Target, a DUF302 domain-containing protein from Rhodobacterales: MIRSTLAAILLATPLAAQDAITYTSSQSFEDVLFGLESAILDEGLVIDSRSKVGDMLERTREDVGSDVVLYEEAEVLSFCSARVSRQVMEADPMNIVFCPYDIFVASLPGADETIIGFRTYPDGPMMEVQNLLDSIAKAAIGQD

Starting binder, a 73-residue minibinder: NDAGLTEVERRAKNFAEMQAKLEGRMRELAETGDASKYDSGEPDTSAPNLIKLLAAQLAYYEREYEEFLAAQQ

Computed backbone of the complex, before any changes:
């Protein structure tokens, strides 16, 4: 009963409410995606894979019994940095769970703005990854 | 600022800029052999391998641009 100090645990729950850092731009999806591709190259990085999530979800929408259009466009670009990955994995090998690094670009149905974003990372060594992705995302939309 | 450009003009400008950037990077790698500013995450970090990776990216952008132009007809 006196262990009702579990109310302090409720103070920890807001930390799980924000799993992404996002920005919006008045540029088109294509222009933001171009900016992202350019910003990745400017960092000396190479795109590892592209996931055209918007196309995939729309192509399969009826097959899985949905009538909800999720995106007008959406794509995820994946890339790695050997330098940053070695730094963070030498600090803790379990940081492999955060590889590869992803940035998405999306436009929602009926929206005039394009969204660019990426996940948050734990405090500590992984903040270097988050800061890198933040710098890339800002450069992609001209906010660097 | 691209506010006054048509979509066709913006796509052409973006493609030309990416093409020039990739070709310039490939030329620099071929001339210097210096791959030190790249961090591709690939096991083979040599300049010849980086040139192949950048050429594949350029081929992707060329194909995407050609598909866009074809769709405008």
């Amino acid at each position: 009963m006196i262990r009702s100090t579990l109310a302090a645990i409720l103070l920890a729950t807001p930390l799980a409410a924000q799993d992404a850092i996002t920005y919006t731009s008045s540029q088109s999806f294509e222009d933001v995606l171009f900016g992202l591709e350019s910003a990745i190259l400017d960092e000396g990085l190479v795109i590892d894979s592209r996931s055209k999530v918007g196309d995939m979800l729309e192509r399969t929408r009826e097959d899985v019994g949905s009538d909800v259009v999720l995106y007008e466009e959406a794509e995820v670009l994946s890339f790695c940095s050997a330098r940053v990955s070695r730094q963070v994995m030498e600090a803790d090998p379990m940081n492999i769970v955060f590889c590869p690094y992803d940035i998405f670009v999306a436009s929602l149905p009926g929206a005039d703005e394009t969204i660019i974003g990426f996940r948050t990372y734990p405090d500590g060594p992984m903040m270097e990854v988050q800061n890198l992705l933040d710098s890339i995302a800002k450069a992609a939309i001209g906010q660097d | 600022n691209d506010a006054g450009l048509t979509e066709v003009e913006r796509r052409a400008k973006n493609f030309a800029e990416m093409q020039a950037k990739l070709e310039g990077r490939m030329r620099e790698l071929a001339e210097t052999g210096d791959a030190s500013k790249y961090d591709s995450g690939e096991p083979d970090t040599s300049a010849p391998n980086l040139i192949k990776l950048l050429a594949a990216q350029l081929a992707y952008y060329e194909r995407e641009y050609e598909e866009f132009l074809a769709a405008q007809q």

The site had three parts. The binder's first helix lay along an acidic target helix running from Glu30 to Glu43, which also exposed Phe34 and Leu41. A binder loop met the target's Gly44 to Val46 and Ser81 to Arg83, and the second helix reached the target's strand residues Arg50 and Lys52. All structures and effects on binding described here were computed, and none was measured.

Trial 1 changed binder glutamate 17 to valine, arginine 25 to glutamine and aspartate 39 to asparagine. Glu17 had rested on target Phe34, Arg25 had bonded to Asp42 and the Leu41 backbone, and Asp39 had hydrogen-bonded to Gly44 and Ser81 through Arg83. Compared with the starting design, the trio produced looser predicted binding and was dropped. Val17 still met Phe34, but Gln25 only grazed Leu41, and Asn39 lost the bonds to Ser81 and the Arg83 backbone. Those losses could explain the result, though no substitution was isolated.

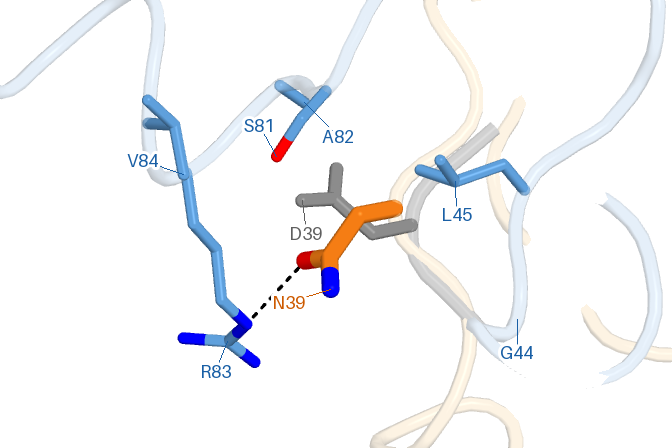
Binder aspartate 39 to asparagine near target Gly44, Leu45 and Ser81 to Val84, with the old side chain gray, the new one orange and target residues blue. The close-ups each come from a single predicted structure, whose polar contacts are dashed; some don't hold up in repeat predictions, and the text doesn't count them.

Trial 2 changed glutamine 57, a second-helix residue that brushed target Val46 and Ile47, to isoleucine. This rendered the binder neither more nor less potent in the prediction, and it was not kept. Ile57 settled against Val46, but the loss of binder Glu64's salt bridge to Lys52 and binder Tyr38's contact with Gly44 may have offset that gain.

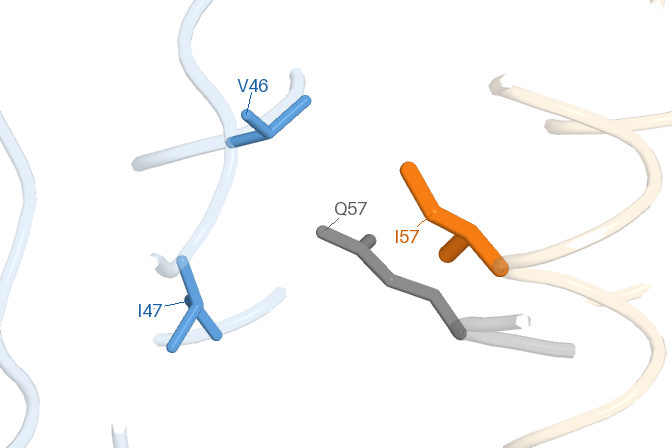
Binder glutamine 57 to isoleucine, beside target Val46 and Ile47.

Trial 3 changed leucine 53, in the same helix and without a steady target contact, to arginine. The variant was predicted to match the current lead, so leucine stayed. Arg53 lay against target Val46 and paired with Asp48, while binder Tyr60 gained a hydrogen bond to Lys52. The contacts did not explain why this brought no benefit.

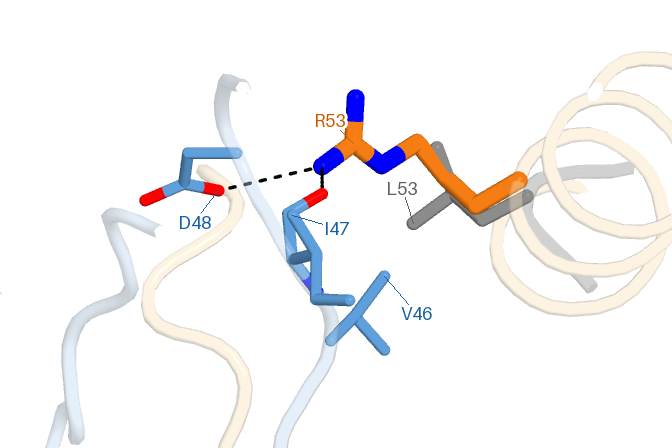
Binder leucine 53 to arginine, beside target Val46, Ile47 and Asp48.

Trial 4 changed tyrosine 60, which leaned on target Arg50 from the second helix, to tryptophan. Predicted binding was equivalent to the current lead's, and tyrosine remained. Trp60 made the same contact, suggesting that either aromatic ring served against the arginine.

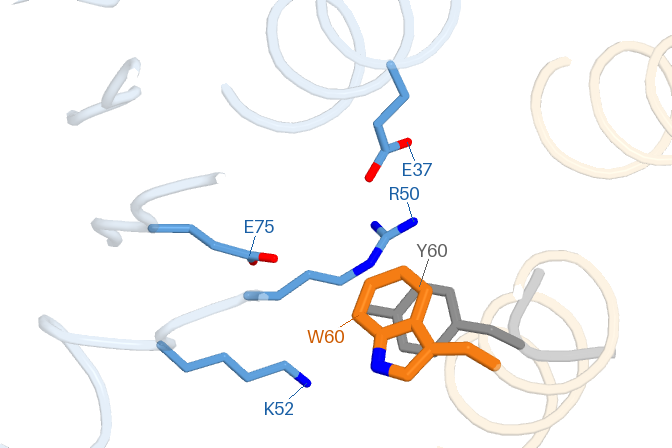
Binder tyrosine 60 to tryptophan, with target Glu37, Arg50, Lys52 and Glu75.

Trial 5 changed lysine 37, a loop residue that skimmed target Glu43 and Gly44, to phenylalanine. The substitution made the binder more potent in the model, and the variant became the current lead. Phe37 lay against Gly44. Glycine leaves its backbone exposed, and a flat ring probably covered that surface better than a flexible lysine.

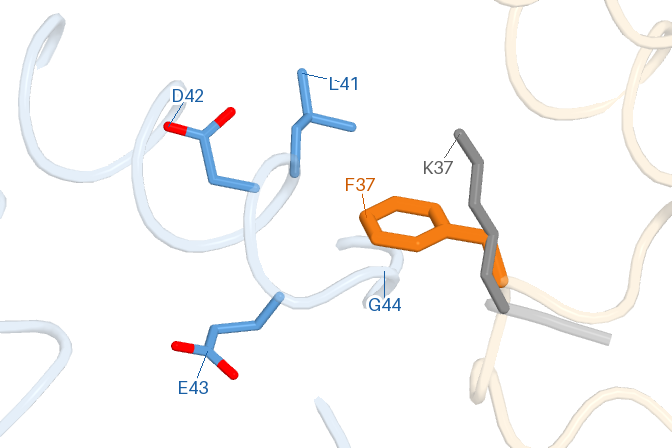
Binder lysine 37 to phenylalanine, beside target Leu41 to Gly44.

Trial 6 changed glutamine 19, a first-helix residue with no lasting target contact, to lysine. The current lead was matched in predicted binding and stayed in place. Lys19 found no partner either, as suited a position outside the interface.

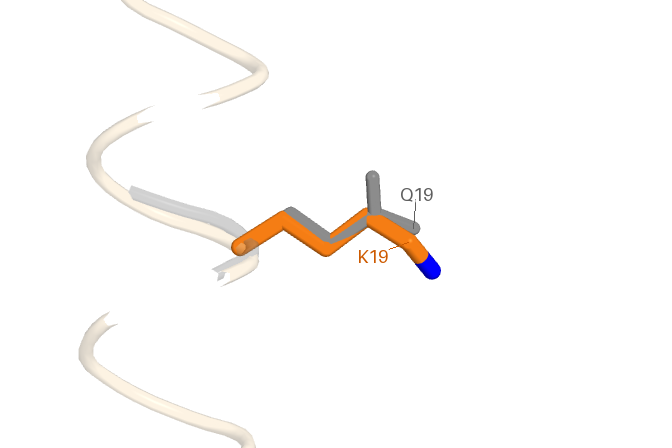
Binder glutamine 19 to lysine, with no target residue near enough to draw.

Trial 7 changed tyrosine 61 to aspartate in the second helix, where the tyrosine had touched target Glu37 and hydrogen-bonded to Arg50. This produced tighter predicted binding than the current lead and was carried forward. Asp61 formed a salt bridge with Arg50, which apparently outweighed both the lost ring contact and the like charge of nearby Glu37.

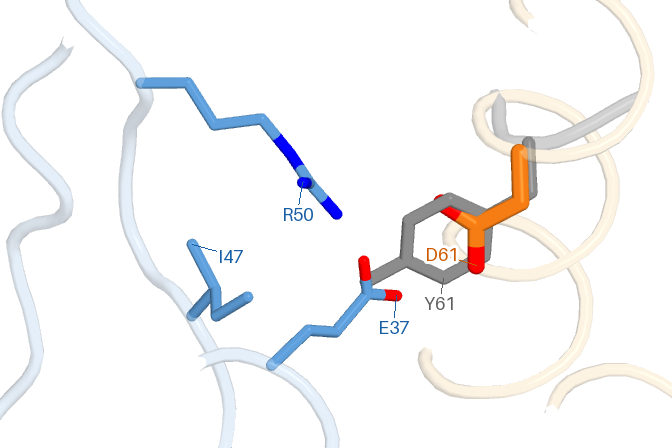
Binder tyrosine 61 to aspartate, with target Glu37, Ile47 and Arg50.

Trial 8 changed glutamate 17, resting on target Phe34, to glutamine. Modelled potency neither rose nor fell, and glutamate was retained. Gln17 kept the contact, so the charge seemed to matter little there.

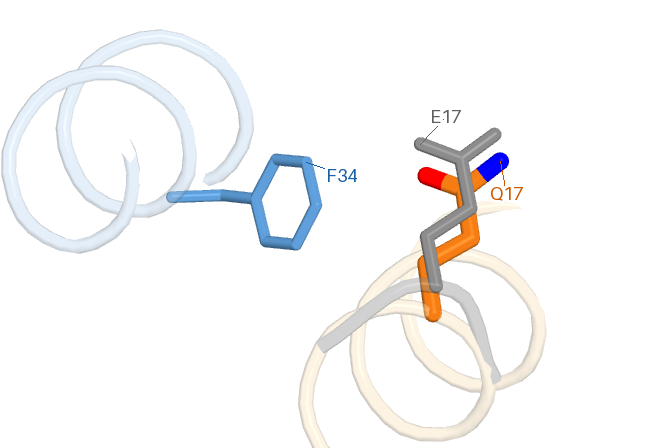
Binder glutamate 17 to glutamine, against target Phe34.

Trial 9 changed methionine 18 to phenylalanine, phenylalanine 37 to tyrosine and leucine 54 to glutamate. Met18 had nestled among target Phe34, Glu37 and Ser38, Phe37 had covered Glu43 and Gly44, and Leu54 had grazed Leu41. The current lead was predicted to be much the better binder and was kept. Phe18 exchanged Ser38 for Leu41, Tyr37 held only Gly44, and Glu54 made no steady contact. Binder Arg25 gained packing against Leu41, but Glu17, Lys21 and Tyr38 each lost some. The rigid ring at 18 may have shifted the helix, although the other substitutions could also have been responsible.

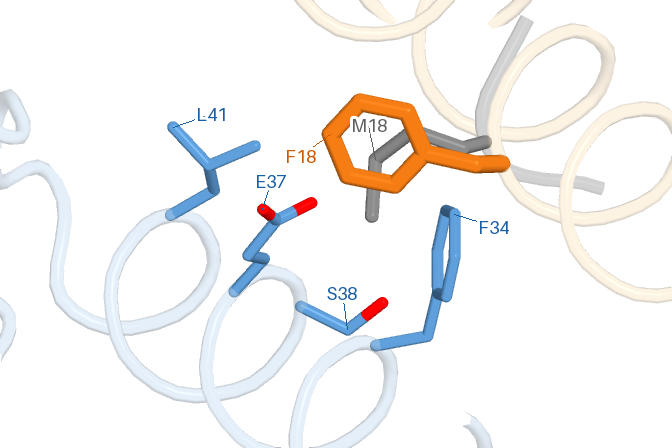
Binder methionine 18 to phenylalanine, among target Phe34, Glu37, Ser38 and Leu41.

Trial 10 changed aspartate 39 to glutamine, glycine 41 to alanine and aspartate 61 back to tyrosine. Asp39 had held its hydrogen-bond network and a salt bridge to target Arg83, Gly41 had lightly touched Cys80 and Ala82, and Asp61 had paired with Arg50. The combination produced far looser predicted binding and was discarded. Gln39 reached the Glu43 backbone but let go of Arg83, Ala41 only brushed Cys80, and Tyr61 hydrogen-bonded to Glu37 and Arg50. Undoing the gain of trial 7 probably contributed, and the loop substitutions may have added to the cost.

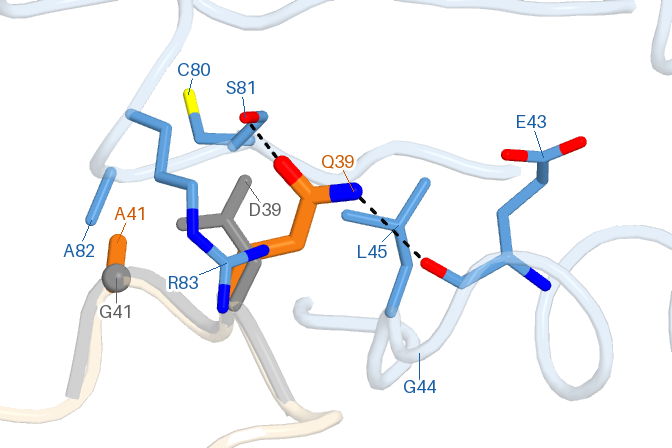
Binder aspartate 39 to glutamine and glycine 41 to alanine, with target Glu43 to Leu45 and Cys80 to Arg83.

Trial 11 changed asparagine 14 to glutamine in the first helix, where the asparagine had hydrogen-bonded to target Asp31 and touched Phe34. This left the binder less potent by prediction, and it was set aside. Gln14 preserved both interactions and added packing against Asp31, so the contacts offered no explanation. The longer side chain may simply have fitted less comfortably.

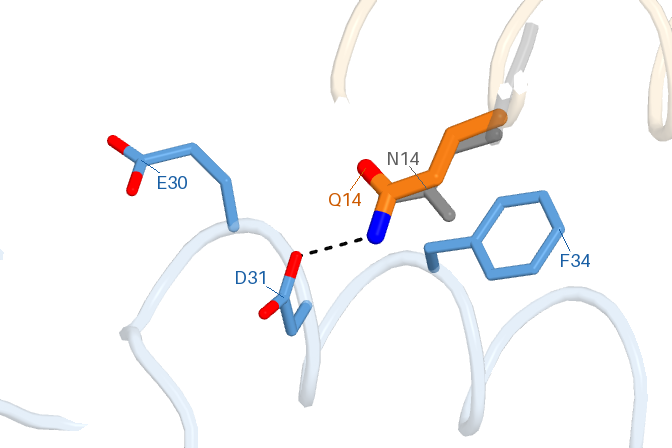
Binder asparagine 14 to glutamine, with target Glu30, Asp31 and Phe34.

Trial 12 changed arginine 11 to asparagine, lysine 21 to arginine and glycine 41 to tryptophan. Arg11 had paired with target Glu30, Lys21 had engaged Ser38, Leu41 and Asp42, and Gly41 had sat close to Cys80 and Ala82. The current lead remained the better predicted binder by a wide margin. The variant could not be placed reliably on the target, so its contacts were unknown. Removing the charge at 11 and crowding the loop with tryptophan were both plausible causes.

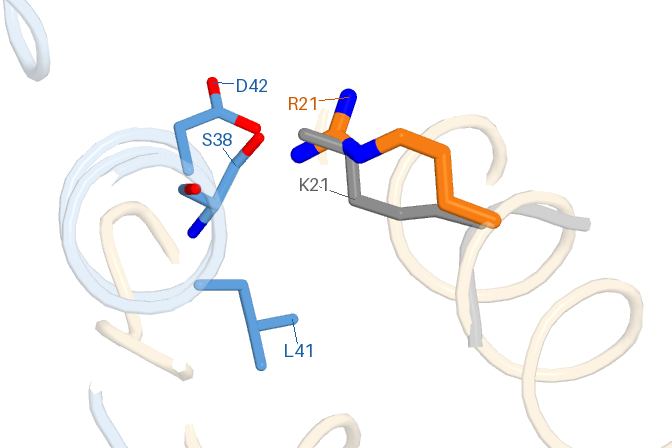
Binder lysine 21 to arginine near target Ser38, Leu41 and Asp42, with the variant overlaid on the earlier design's pose.

Trial 13 changed aspartate 39, bonded to target Gly44 and Ser81 through Arg83, to methionine. Computed binding was looser than the current lead's, and aspartate stayed. Met39 kept the backbone pairing with Gly44 and Ala82 and touched Arg83, but lost the other hydrogen bonds and the salt bridge. A short carboxylate seemed best suited to this polar niche, consistent with the asparagine and glutamine variants.

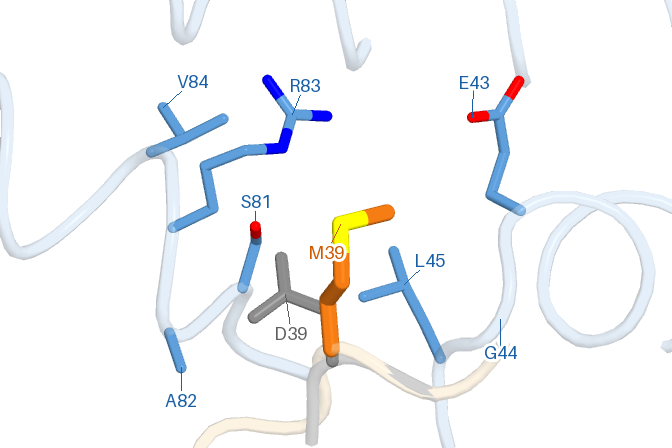
Binder aspartate 39 to methionine, with target Glu43 to Leu45 and Ser81 to Val84.

Trial 14 changed glutamine 19 to lysine, arginine 25 to glutamine and glutamate 42 to histidine. Gln19 had no partner, Arg25 had bonded to target Leu41 and Asp42, and the loop's Glu42 had sat near the like-charged Asp48. Together they raised the binder's predicted potency, and all three entered the current lead. Lys19 and His42 made no steady contact, and Gln25 only grazed Leu41. Binder Gly41 gained a backbone hydrogen bond to Cys80 and Tyr60 bonded to Lys52, while Lys21 lost its bond to Ser38 and Asp39 its packing on Ala82. Relief of repulsion from Asp48 may have let the loop settle, but histidine was never tested alone. Gln25's presence here suggested that it need not have caused the loss in trial 1.

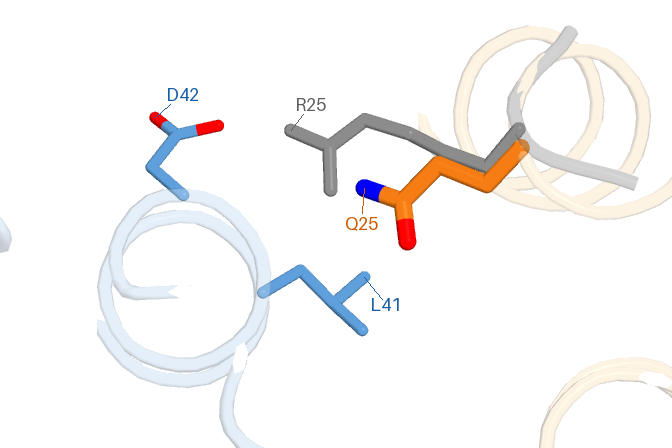
Binder arginine 25 to glutamine, beside target Leu41 and Asp42.

Trial 15 changed arginine 11, which lay against target Glu30 in a salt bridge, to glycine. The current lead was expected to bind far better, so arginine was kept. Gly11 made no steady contact, and the distant bond from binder Tyr60 to Lys52 disappeared. The substitution probably removed an anchor, and glycine may also have destabilized the helix.

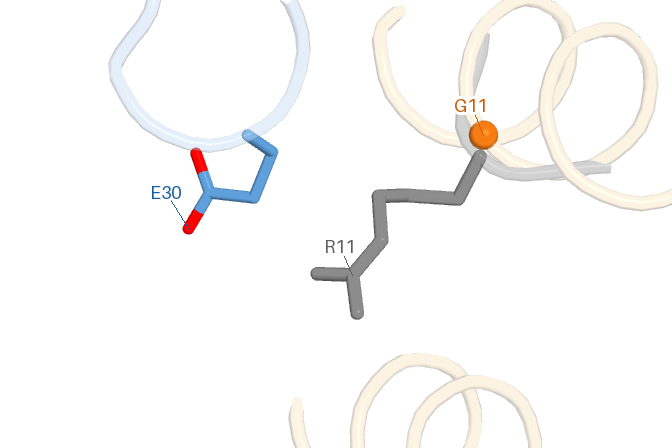
Binder arginine 11 to glycine, opposite target Glu30.

Trial 16 changed tyrosine 38, a loop residue lying on target Gly44, to leucine. This produced far looser predicted binding than the current lead and was rejected. Leu38 still touched Gly44 and binder Lys21 regained its bond to Ser38, but binder Phe37 lost its hold on Gly44. The tyrosine may have supported the loop shape that presented its neighbor.

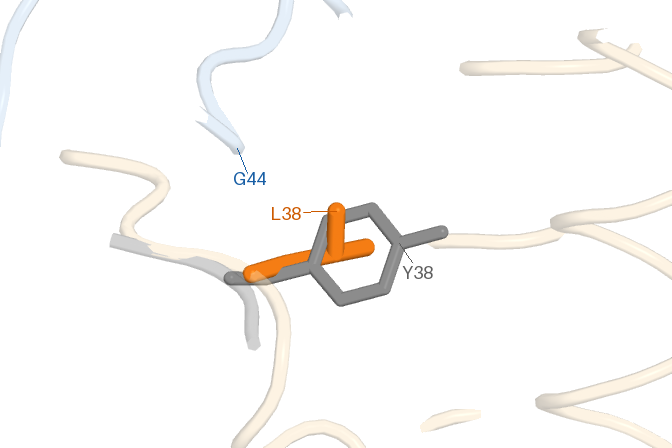
Binder tyrosine 38 to leucine, beside target Gly44.

The best design came from trial 14 and carried Lys19, Gln25, Phe37, His42 and Asp61. It was predicted to bind far better than the starting design, with a confidently modelled interface.

Final binder: NDAGLTEVERRAKNFAEMKAKLEGQMRELAETGDASFYDSGHPDTSAPNLIKLLAAQLAYDEREYEEFLAAQQ

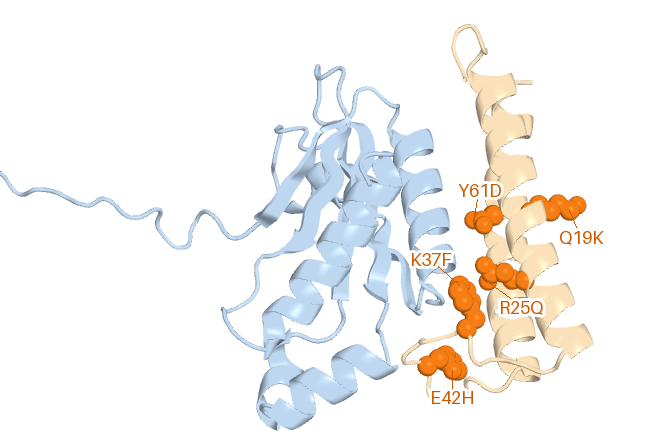
The final complex, with the target pale blue, the binder pale orange and side chains that differ from the start as orange spheres.

For this target, the predictions favored a binder loop with aromatic rings at 37 and 38 over target Gly44, and a short aspartate at 39 against Ser81 to Arg83. On the first helix, they favored arginine at 11 opposite Glu30 and asparagine over glutamine at 14. Binder Arg10, Met18, Lys21 and Gly41 also held the interface, though none was tested alone. On the second helix, aspartate at 61 suited target Arg50, with either tyrosine or tryptophan at 60.

The predictions argued against removing the side chain at 11, putting leucine at 38 or replacing Asp39. More tentatively, they discouraged bulk at 18 and 41 and an acid at 42. Extra contacts from 53 or 57 to target Val46 brought no predicted gain.